# Side-chain swaps in a minibinder against YlqD

The target was the YlqD protein from Brevibacillus: MLTIYRSVQVKIIMTEAARAVLVDQYQRQIQQQKDEWQRWQFQAKKILADAKKKSAERYSLAQEKIAREERQRQEKLENLQYQLLQAEKLPIGSELDYQTVQSPVNIQVGDVWDEIMAGTEILIKDGRVHEIRQRT

The starting design was a 91-residue minibinder: MKFSLEILRMMLSVLERLADENPEEAEALYRVLSKAARLYSREADEKGEKESIATAFSINQKVSQIAEDYNFDYAPISDEEVEAAMSRLQQ

Predicted starting complex, target first:
Amino acid sequence: MLTIYRSVQVKIIMTEAARAVLVDQYQRQIQQQKDEWQRWQFQAKKILADAKKKSAERYSLAQEKIAREERQRQEKLENLQYQLLQAEKLPIGSELDYQTVQSPVNIQVGDVWDEIMAGTEILIKDGRVHEIRQRT
Amino acid sequence: MKFSLEILRMMLSVLERLADENPEEAEALYRVLSKAARLYSREADEKGEKESIATAFSINQKVSQIAEDYNFDYAPISDEEVEAAMSRLQQ
Repeated sequence: MLTIYRSVQVKIIMTEAARAVLVDQYQRQIQQQKDEWQRWQFQAKKILADAKKKSAERYSLAQEKIAREERQRQEKLENLQYQLLQAEKLPIGSELDYQTVQSPVNIQVGDVWDEIMAGTEILIKDGRVHEIRQRT
Repeated sequence: MKFSLEILRMMLSVLERLADENPEEAEALYRVLSKAARLYSREADEKGEKESIATAFSINQKVSQIAEDYNFDYAPISDEEVEAAMSRLQQ
């Protein structure tokens, strides 16, 4: 007989409490990103003005750097807005992938391999193990 | 869908491993995976596939957390670039 390790998927169940935490978290991150973007826009105007006083080349380089930074900030904001939308829309009871853990299992000659390696899932609800699901 | 959730999960596993070992390659993978998960979710939403949306959301959350932990840059990548990258990975 031999002990091996198999992967077990841990999922979190969406509840109203979990939704409230996620929504609040994403709303705060979105507001923080908007505030940072507004401050950066004022800094960008000053950088451009200073670069223009020095040369046309420095002005052009500053414009390129500022455009790249703007796209990065826009992408981050768009991703946060997507996350907020999904946190608001996902139904109660939705199962969210959380992590994978390893579980020992004993094997011996004659065991059905696919049954041993069949998926086991742990469902967490509001911080408690809610269900241990076995595939048969 | 042009790609499956199984491929997205595999990419996440690779990203988790690469983040410490090869940050530049991990960052490139992050940019593709982040956008791919959102594209998958959008198509799943149009088709009403709620379970697939939850899984894609979970992948996006994990990818976003890795990007914050390793300070990866968000960079624009077009839908066409994502589709091309995903096509190459499925070969």

The site combined a helical stretch of the target, from Arg71 to Lys89, with Tyr26 in a nearby helix, Leu90 in a loop, and a strand carrying Leu96, Asp97 and Tyr98. The binder met it mainly with helices 2 and 3 and the loop that followed them.

Binding was never measured; all structures and outcomes here were computed. Each round applied its swaps to the current lead, the best design up to that point.

## Round 1

The swaps were Arg38→Thr/Lys62→Phe. In binder helix 2, Arg38 had formed a salt bridge with target Glu75 and rested against Asn79 and Tyr82; in helix 3, Lys62 had hydrogen-bonded to the backbone of target Tyr98. The variant showed a large loss in predicted affinity.

Phe62 still lay against target Tyr98, without the bond, while Thr38 only grazed Asn79. Threonine probably lacked the reach and charge to replace arginine.

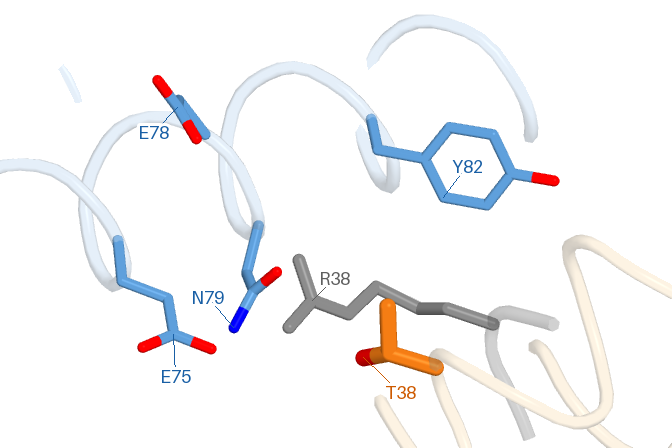
Arg38→Thr beside target Glu75, Asn79 and Tyr82, with the old side chain gray, the new one orange and target residues blue. In every panel, a dashed line is a polar contact in that particular model; the description keeps to bonds found in a majority of the models.

## Round 2

Next came Ala54→Ile/Tyr74→His. Ala54, in helix 3, had brushed target Leu90 and Ser94 through Leu96, while Tyr74, in the loop, had leaned on target Glu75, Lys76 and Asn79. Checked in silico, the pair looked like a major downgrade.

Ile54 pressed against target Ser94, His74 lost Asn79, and hydrogen bonds from binder Asn60 and Gln61 disappeared. Extra bulk at 54 may have displaced helix 3.

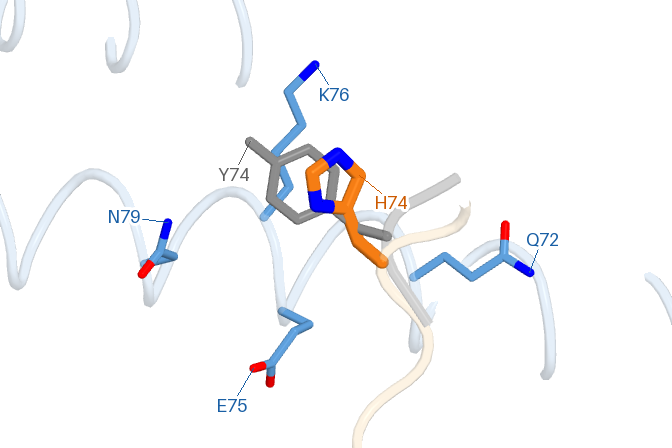
Tyr74→His with target Gln72, Glu75, Lys76 and Asn79.

## Round 3

Helix 3 was modified through Asn60→Gln/Gln61→Ile. Asn60 had hydrogen-bonded to target Asn79 and Gln83, and Gln61 to target Tyr26. Predicted affinity fell.

Both replacements made only glancing contact. Glutamine carries the same amide as asparagine on a longer arm, so the lost bonds at 60 suggested that exact placement mattered.

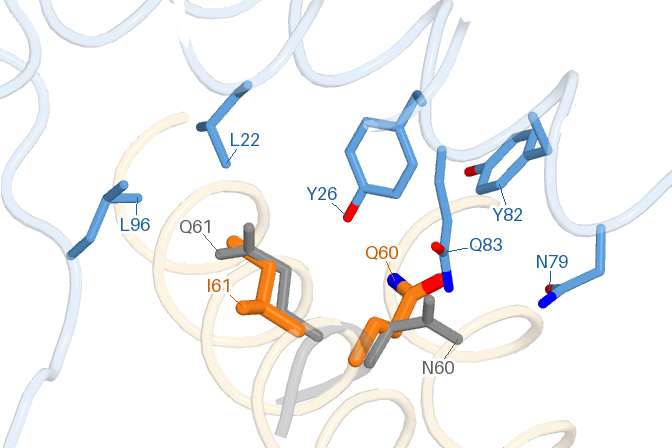
Asn60→Gln/Gln61→Ile with target Tyr26, Asn79, Tyr82 and Gln83.

## Round 4

This round tried Arg38→Lys/Phe57→Ile/Lys62→Glu. Phe57, in helix 3, had nestled among target Tyr26, Gln83, Gln86, Leu90 and Leu96, while Arg38 and Lys62 had held target Glu75 and Tyr98. Modelled binding showed a large loss relative to the current lead.

The binder could not be placed reliably, so no contacts could be read. Isoleucine may have underfilled the pocket, and Glu62 may have been repelled by target Asp97.

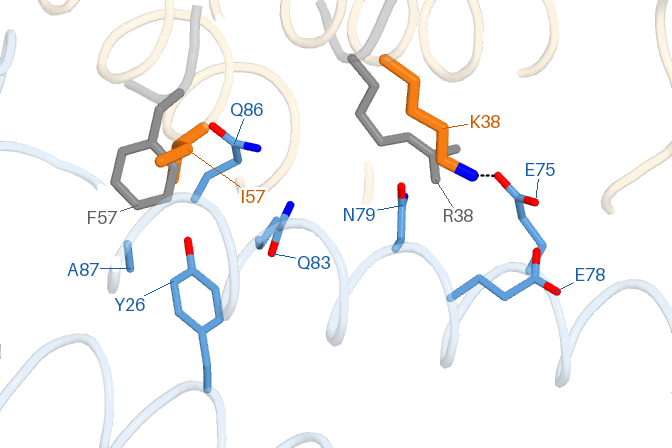
Phe57→Ile/Arg38→Lys with target Tyr26, Glu75, Asn79, Gln83 and Gln86.

## Round 5

Ile53→Leu/Lys62→Asn/Glu68→Tyr changed helix 3, where Ile53 had touched target Leu90, Lys62 had bonded to target Tyr98, and Glu68 had paired with target Lys76. With these in place, the target was predicted to be engaged less well than by the current lead.

Leu53 kept its contact, Asn62 lost the backbone bond, and Tyr68 found no lasting partner. Losing the salt bridge at 68 plausibly contributed, as did hydrogen bonds lost elsewhere.

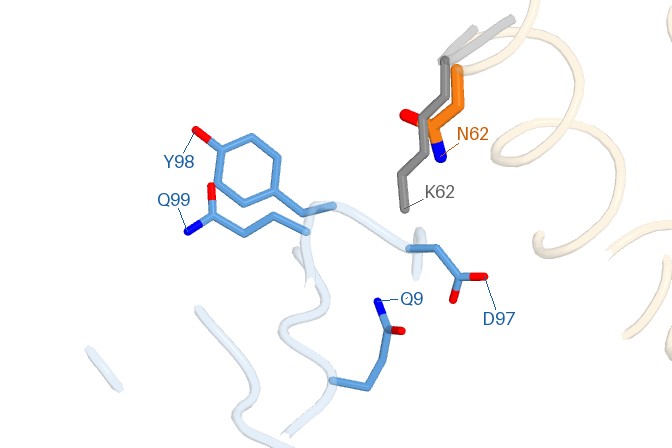
Lys62→Asn with target Gln9, Asp97, Tyr98 and Gln99.

## Round 6

The swaps were Asn60→Ala/Pro76→Glu. Asn60 had linked target Asn79 and Gln83, and Pro76, in the binder loop, had rested on target Arg71. With the pair introduced, computed affinity fell sharply.

Ala60 scarcely reached target Gln83, and Glu76 made no salt bridge with target Arg71 despite their opposite charges. Removing the amide at 60 was a likely cost.

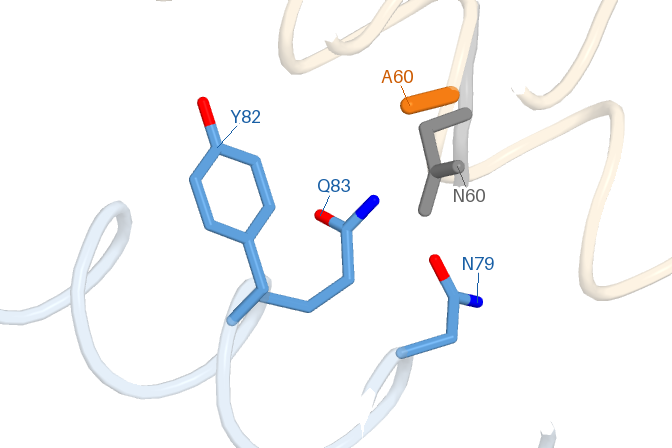
Asn60→Ala with target Asn79, Tyr82 and Gln83.

## Round 7

Phe57→Val/Gln61→Arg/Tyr74→His altered the ring beside target Leu90 and Leu96, the hydrogen-bond partner of target Tyr26, and the loop's contact around target Lys76. The predicted result was a large affinity loss.

No dependable arrangement of the complex emerged. As in round 4, a smaller, branched residue at 57 may have left the pocket unfilled, though its effect was not isolated.

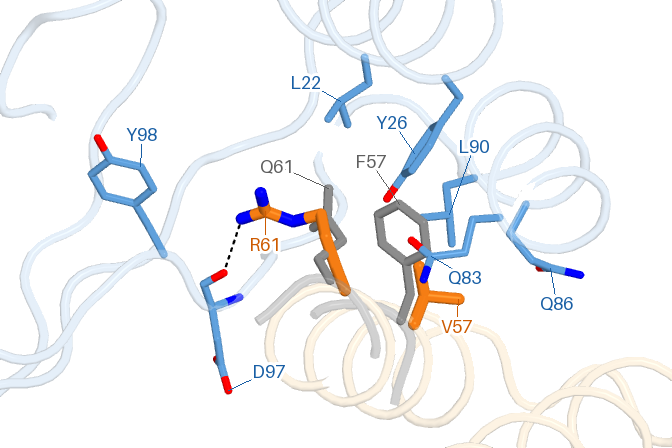
Phe57→Val/Gln61→Arg with target Leu22, Tyr26, Gln83 and Leu90.

## Round 8

Next was Arg9→Val/Tyr74→Trp. Arg9, in helix 1, had formed a salt bridge with target Asp97, and Tyr74 had lain across target Glu75, Lys76 and Asn79. In silico, this looked like a downgrade.

Val9 lost touch with the target, Trp74 settled against target Arg71 and Glu75, and binder Glu68 and Pro76 lost their partners. The missing salt bridges probably outweighed anything the larger ring offered.

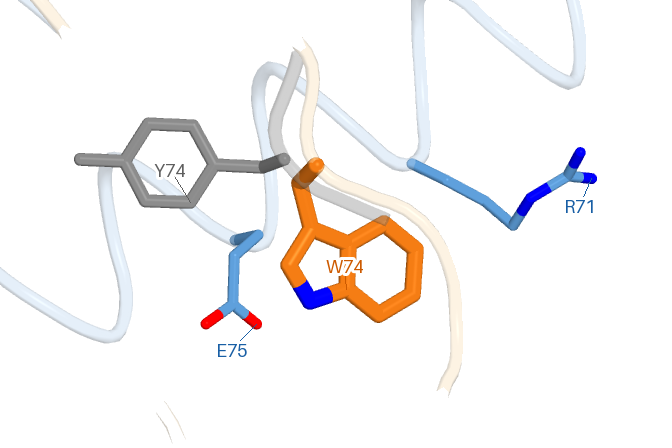
Tyr74→Trp with target Arg71 and Glu75, the old binder superimposed on the new pose.

## Round 9

Helix 2 was modified through Arg38→Trp/Asp45→Met. The old residues had formed salt bridges with target Glu75 and Lys89, respectively. Expected affinity dropped steeply.

The binder's position was too uncertain to assign contacts. Hydrophobic replacements would presumably have left those target charges without partners.

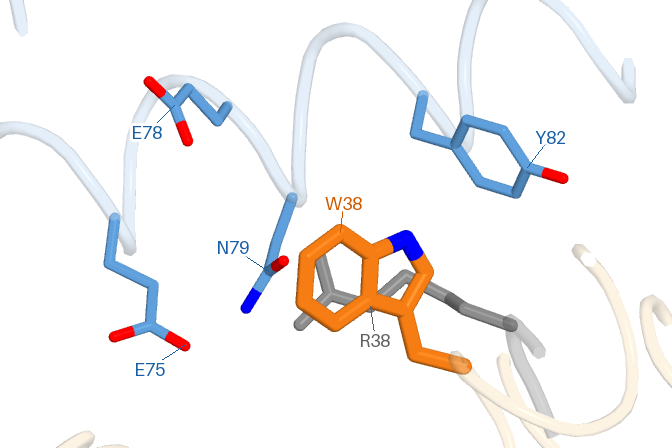
Arg38→Trp with target Glu75, Glu78, Asn79 and Tyr82.

## Round 10

Ala54→Ile/Asn60→Thr replaced the small residue near target Leu90 and Ser94 and the amide bonded to target Asn79 and Gln83. When binding was modelled, the result was far below the current lead.

Ile54 again met target Ser94, and Thr60 touched target Gln83 without bonding. Binder Ser41 and Ser64 also lost hydrogen bonds, to target Tyr82 and Asn79, suggesting a wider disturbance of the polar network.

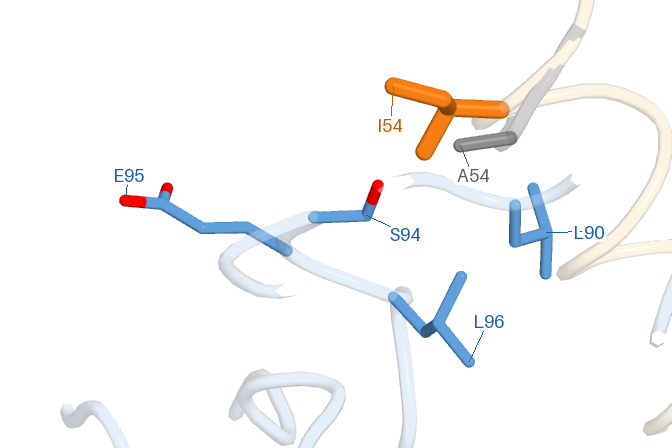
Ala54→Ile with target Leu90, Ser94, Glu95 and Leu96.

## Round 11

The swaps were Glu68→Gln/Asp73→Tyr/Ala75→Val. Glu68 had paired with target Lys76; in the loop, Asp73 had touched target Gln72, and Ala75 had skimmed target Gln72 and Glu75. With these in place, predicted engagement was weaker than for the current lead.

None of the new residues held a stable contact, and binder Pro76 left target Arg71. Neutralizing 68 and enlarging the loop residues may have loosened this end of the interface.

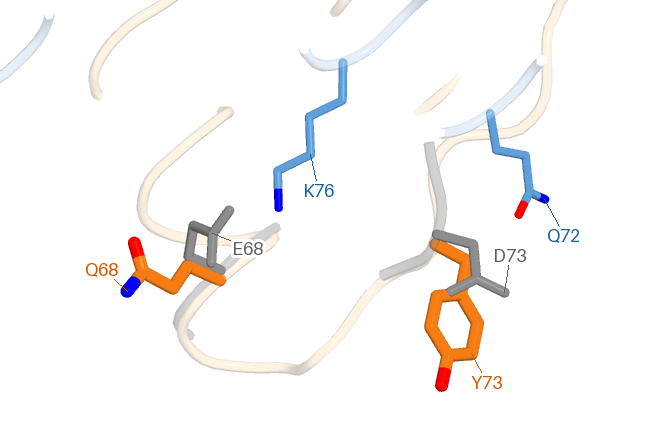
Asp73→Tyr/Glu68→Gln with target Gln72 and Lys76.

## Round 12

Ala54→Lys/Pro76→Asn replaced the alanine facing the target strand and the proline against target Arg71. Once they were introduced, predicted affinity fell a long way.

There was no trustworthy pose to inspect. Lysine may have crowded the strand, which would fit the losses in both variants carrying Ile54.

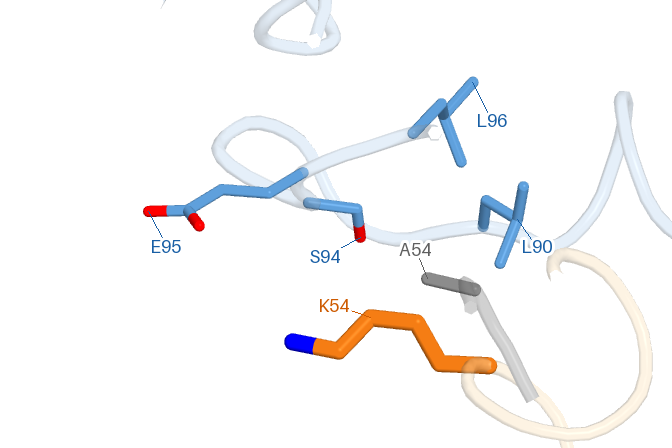
Ala54→Lys with target Leu90, Ser94, Glu95 and Leu96.

## Round 13

This round tried Ile53→Gln/Lys62→Gln. Ile53 had rested on target Leu90, and Lys62 had bonded to the backbone of target Tyr98. The variant gained predicted affinity and became the current lead, carrying both swaps forward.

Gln53 stayed against target Leu90 and added a hydrogen bond to target Gln86, while binder Ala54 also settled onto Leu90. Gln62 made only faint contact, so the gain plausibly came from 53, where glutamine offered both a nonpolar stem and a polar tip.

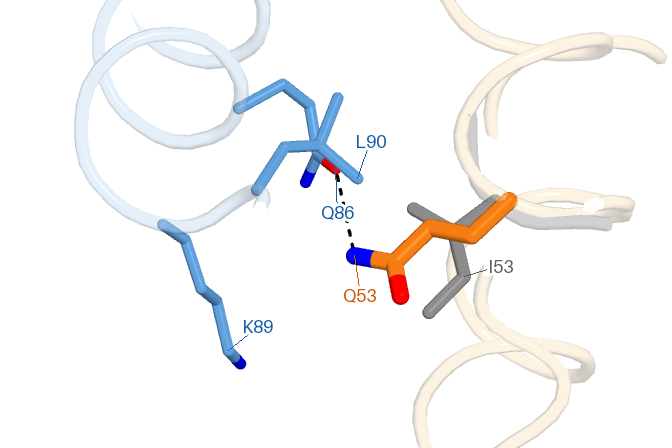
Ile53→Gln with target Gln86, Lys89 and Leu90.

## Round 14

Next came Ser34→Met/Thr55→Lys/Tyr74→His. Ser34, in helix 2, had grazed target Asn79, and Thr55, in helix 3, target Asp97; Tyr74 by now lay against target Gln72, Glu75 and Lys76. Checked in silico, the set looked like an upgrade, and all three swaps entered the current lead.

Met34 made fuller contact with target Asn79, perhaps the useful change. His74 retained only target Lys76, and Lys55 sat near the like charge of target Lys11, so the contacts explained the gain only in part.

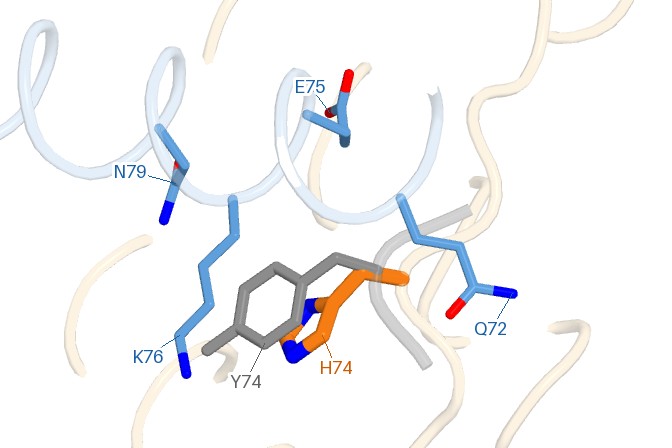
Tyr74→His beside target Gln72, Glu75, Lys76 and Asn79.

## Round 15

The binder was modified through Ala56→Ile/Pro76→Tyr. Ala56, in helix 3, had lightly touched target Tyr82, and Pro76 had leaned on target Arg71. Computed affinity fell sharply.

Tyr76 kept that contact, but Ile56 had no lasting partner, and binder Met34 and Arg38 no longer lay snugly against target Asn79. Bulk at 56 may have shifted how the helices sat.

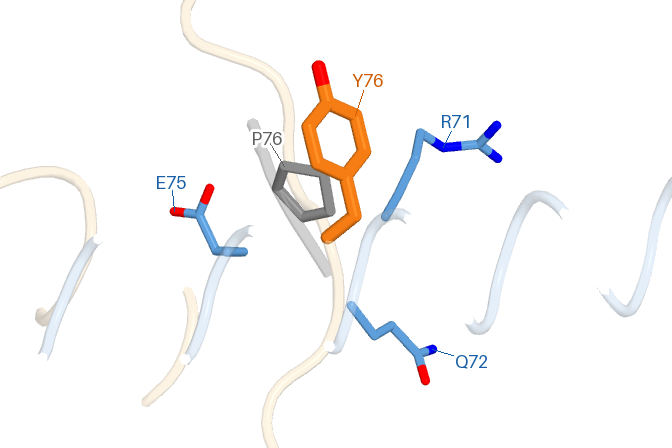
Pro76→Tyr with target Arg71, Gln72 and Glu75.

## Round 16

The swaps were Tyr30→Phe/Lys50→Thr/Ala75→Asn. Tyr30, in helix 2, had no regular target contact; Lys50, in helix 3, had rested on target Pro91; and Ala75 had brushed target Gln72. Modelled binding was about level with the current lead, which was retained.

Phe30 stayed off the interface, Thr50 still met target Pro91, and Asn75 hydrogen-bonded to target Gln72. Losses elsewhere, including the bond from binder Asn60 to target Asn79, may have offset that addition.

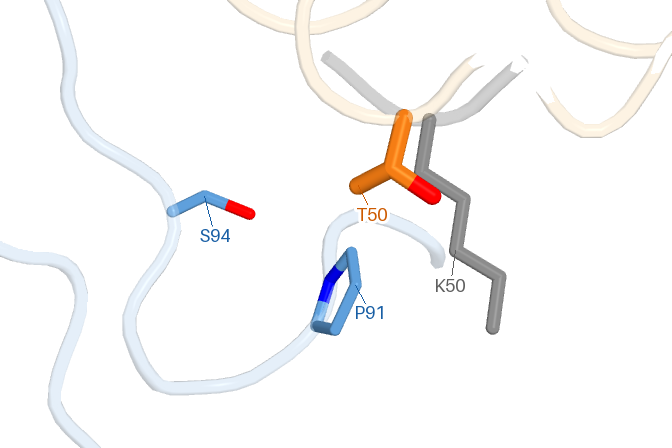
Lys50→Thr with target Pro91 and Ser94.

## Round 17

Phe57→Tyr/Gln62→Asp changed the ring in the pocket by target Tyr26 and a residue lightly touching target Asp97 and Tyr98. With both in place, the target was predicted to be engaged far less well than by the current lead.

Tyr57 added hydrogen bonds to target Tyr26 and the Gln83 backbone, and Asp62 only skimmed target Tyr98, so the contacts did not readily explain the loss. Burying a hydroxyl or placing an acid near target Asp97 may have been costly.

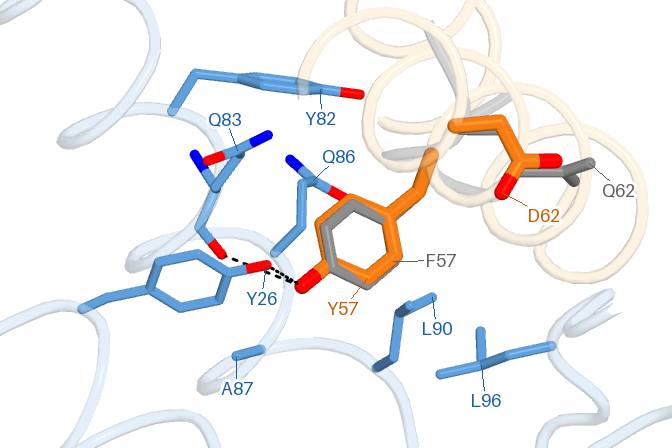
Phe57→Tyr/Gln62→Asp with target Tyr26, Gln83, Leu90 and Leu96.

## Round 18

This round tried Gln61→Met/Ala75→Asn. Gln61 had hydrogen-bonded to target Tyr26, and Ala75 had just reached target Gln72. With the pair introduced, predicted affinity held roughly steady, and the current lead stayed.

Met61 sat loosely by target Leu22, Tyr26 and Gln83, while Asn75 again bonded to target Gln72. Either one bond compensated for the other, or perhaps neither mattered much.

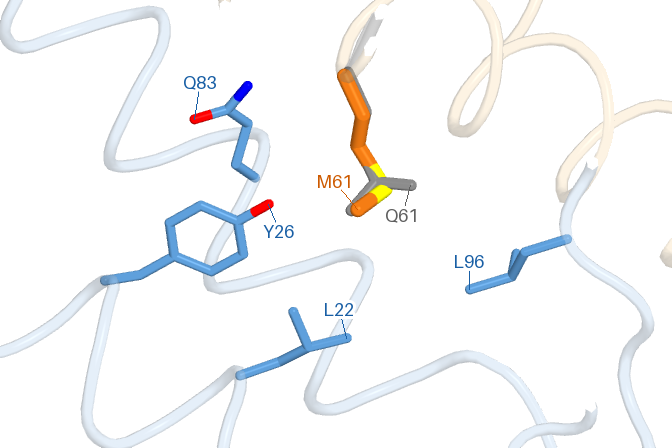
Gln61→Met with target Leu22, Tyr26, Gln83 and Leu96.

## The final design

The best design overall came from round 14: MKFSLEILRMMLSVLERLADENPEEAEALYRVLMKAARLYSREADEKGEKESQAKAFSINQQVSQIAEDYNFDHAPISDEEVEAAMSRLQQ

It carried Ser34→Met/Ile53→Gln/Thr55→Lys/Lys62→Gln/Tyr74→His and was predicted to bind far better than the starting design.

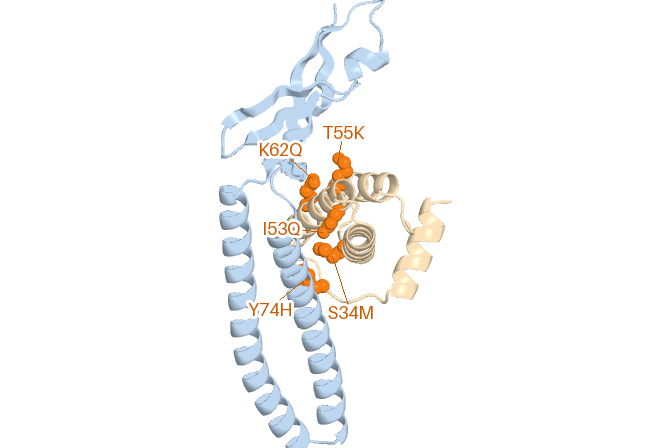
The final complex, with the target pale blue, the binder pale orange and side chains that differ from the start as orange spheres.

## What this target wants from a binder

Every round combined swaps, so preferences at single positions remained inferences. The predictions favored an aromatic anchor beside a closely fitted polar network. Binder Phe57 filled the pocket lined by target Tyr26, Leu90 and Leu96, while the short polar side chains of binder Ser41, Asn60 and Ser64 bonded to the patch formed by target Asn79, Tyr82 and Gln83. Around this core they favored complementary charges, with binder Arg9, Arg38, Asp45 and Glu68 facing target Asp97, Glu75, Lys89 and Lys76, respectively.

The predicted gains kept those residues and added contacts nearby, through glutamine at binder position 53 and methionine at 34. Binder positions 61, 62 and 74 allowed some latitude; His74 appeared in both losing and winning variants, showing how much a swap's companions could matter.

The predictions disfavored variants that enlarged binder Ala54 or Ala56, replaced Phe57, Asn60 or Pro76, removed a salt bridge, or put an acid at 62. Extra hydrogen bonds alone did not ensure better predicted binding.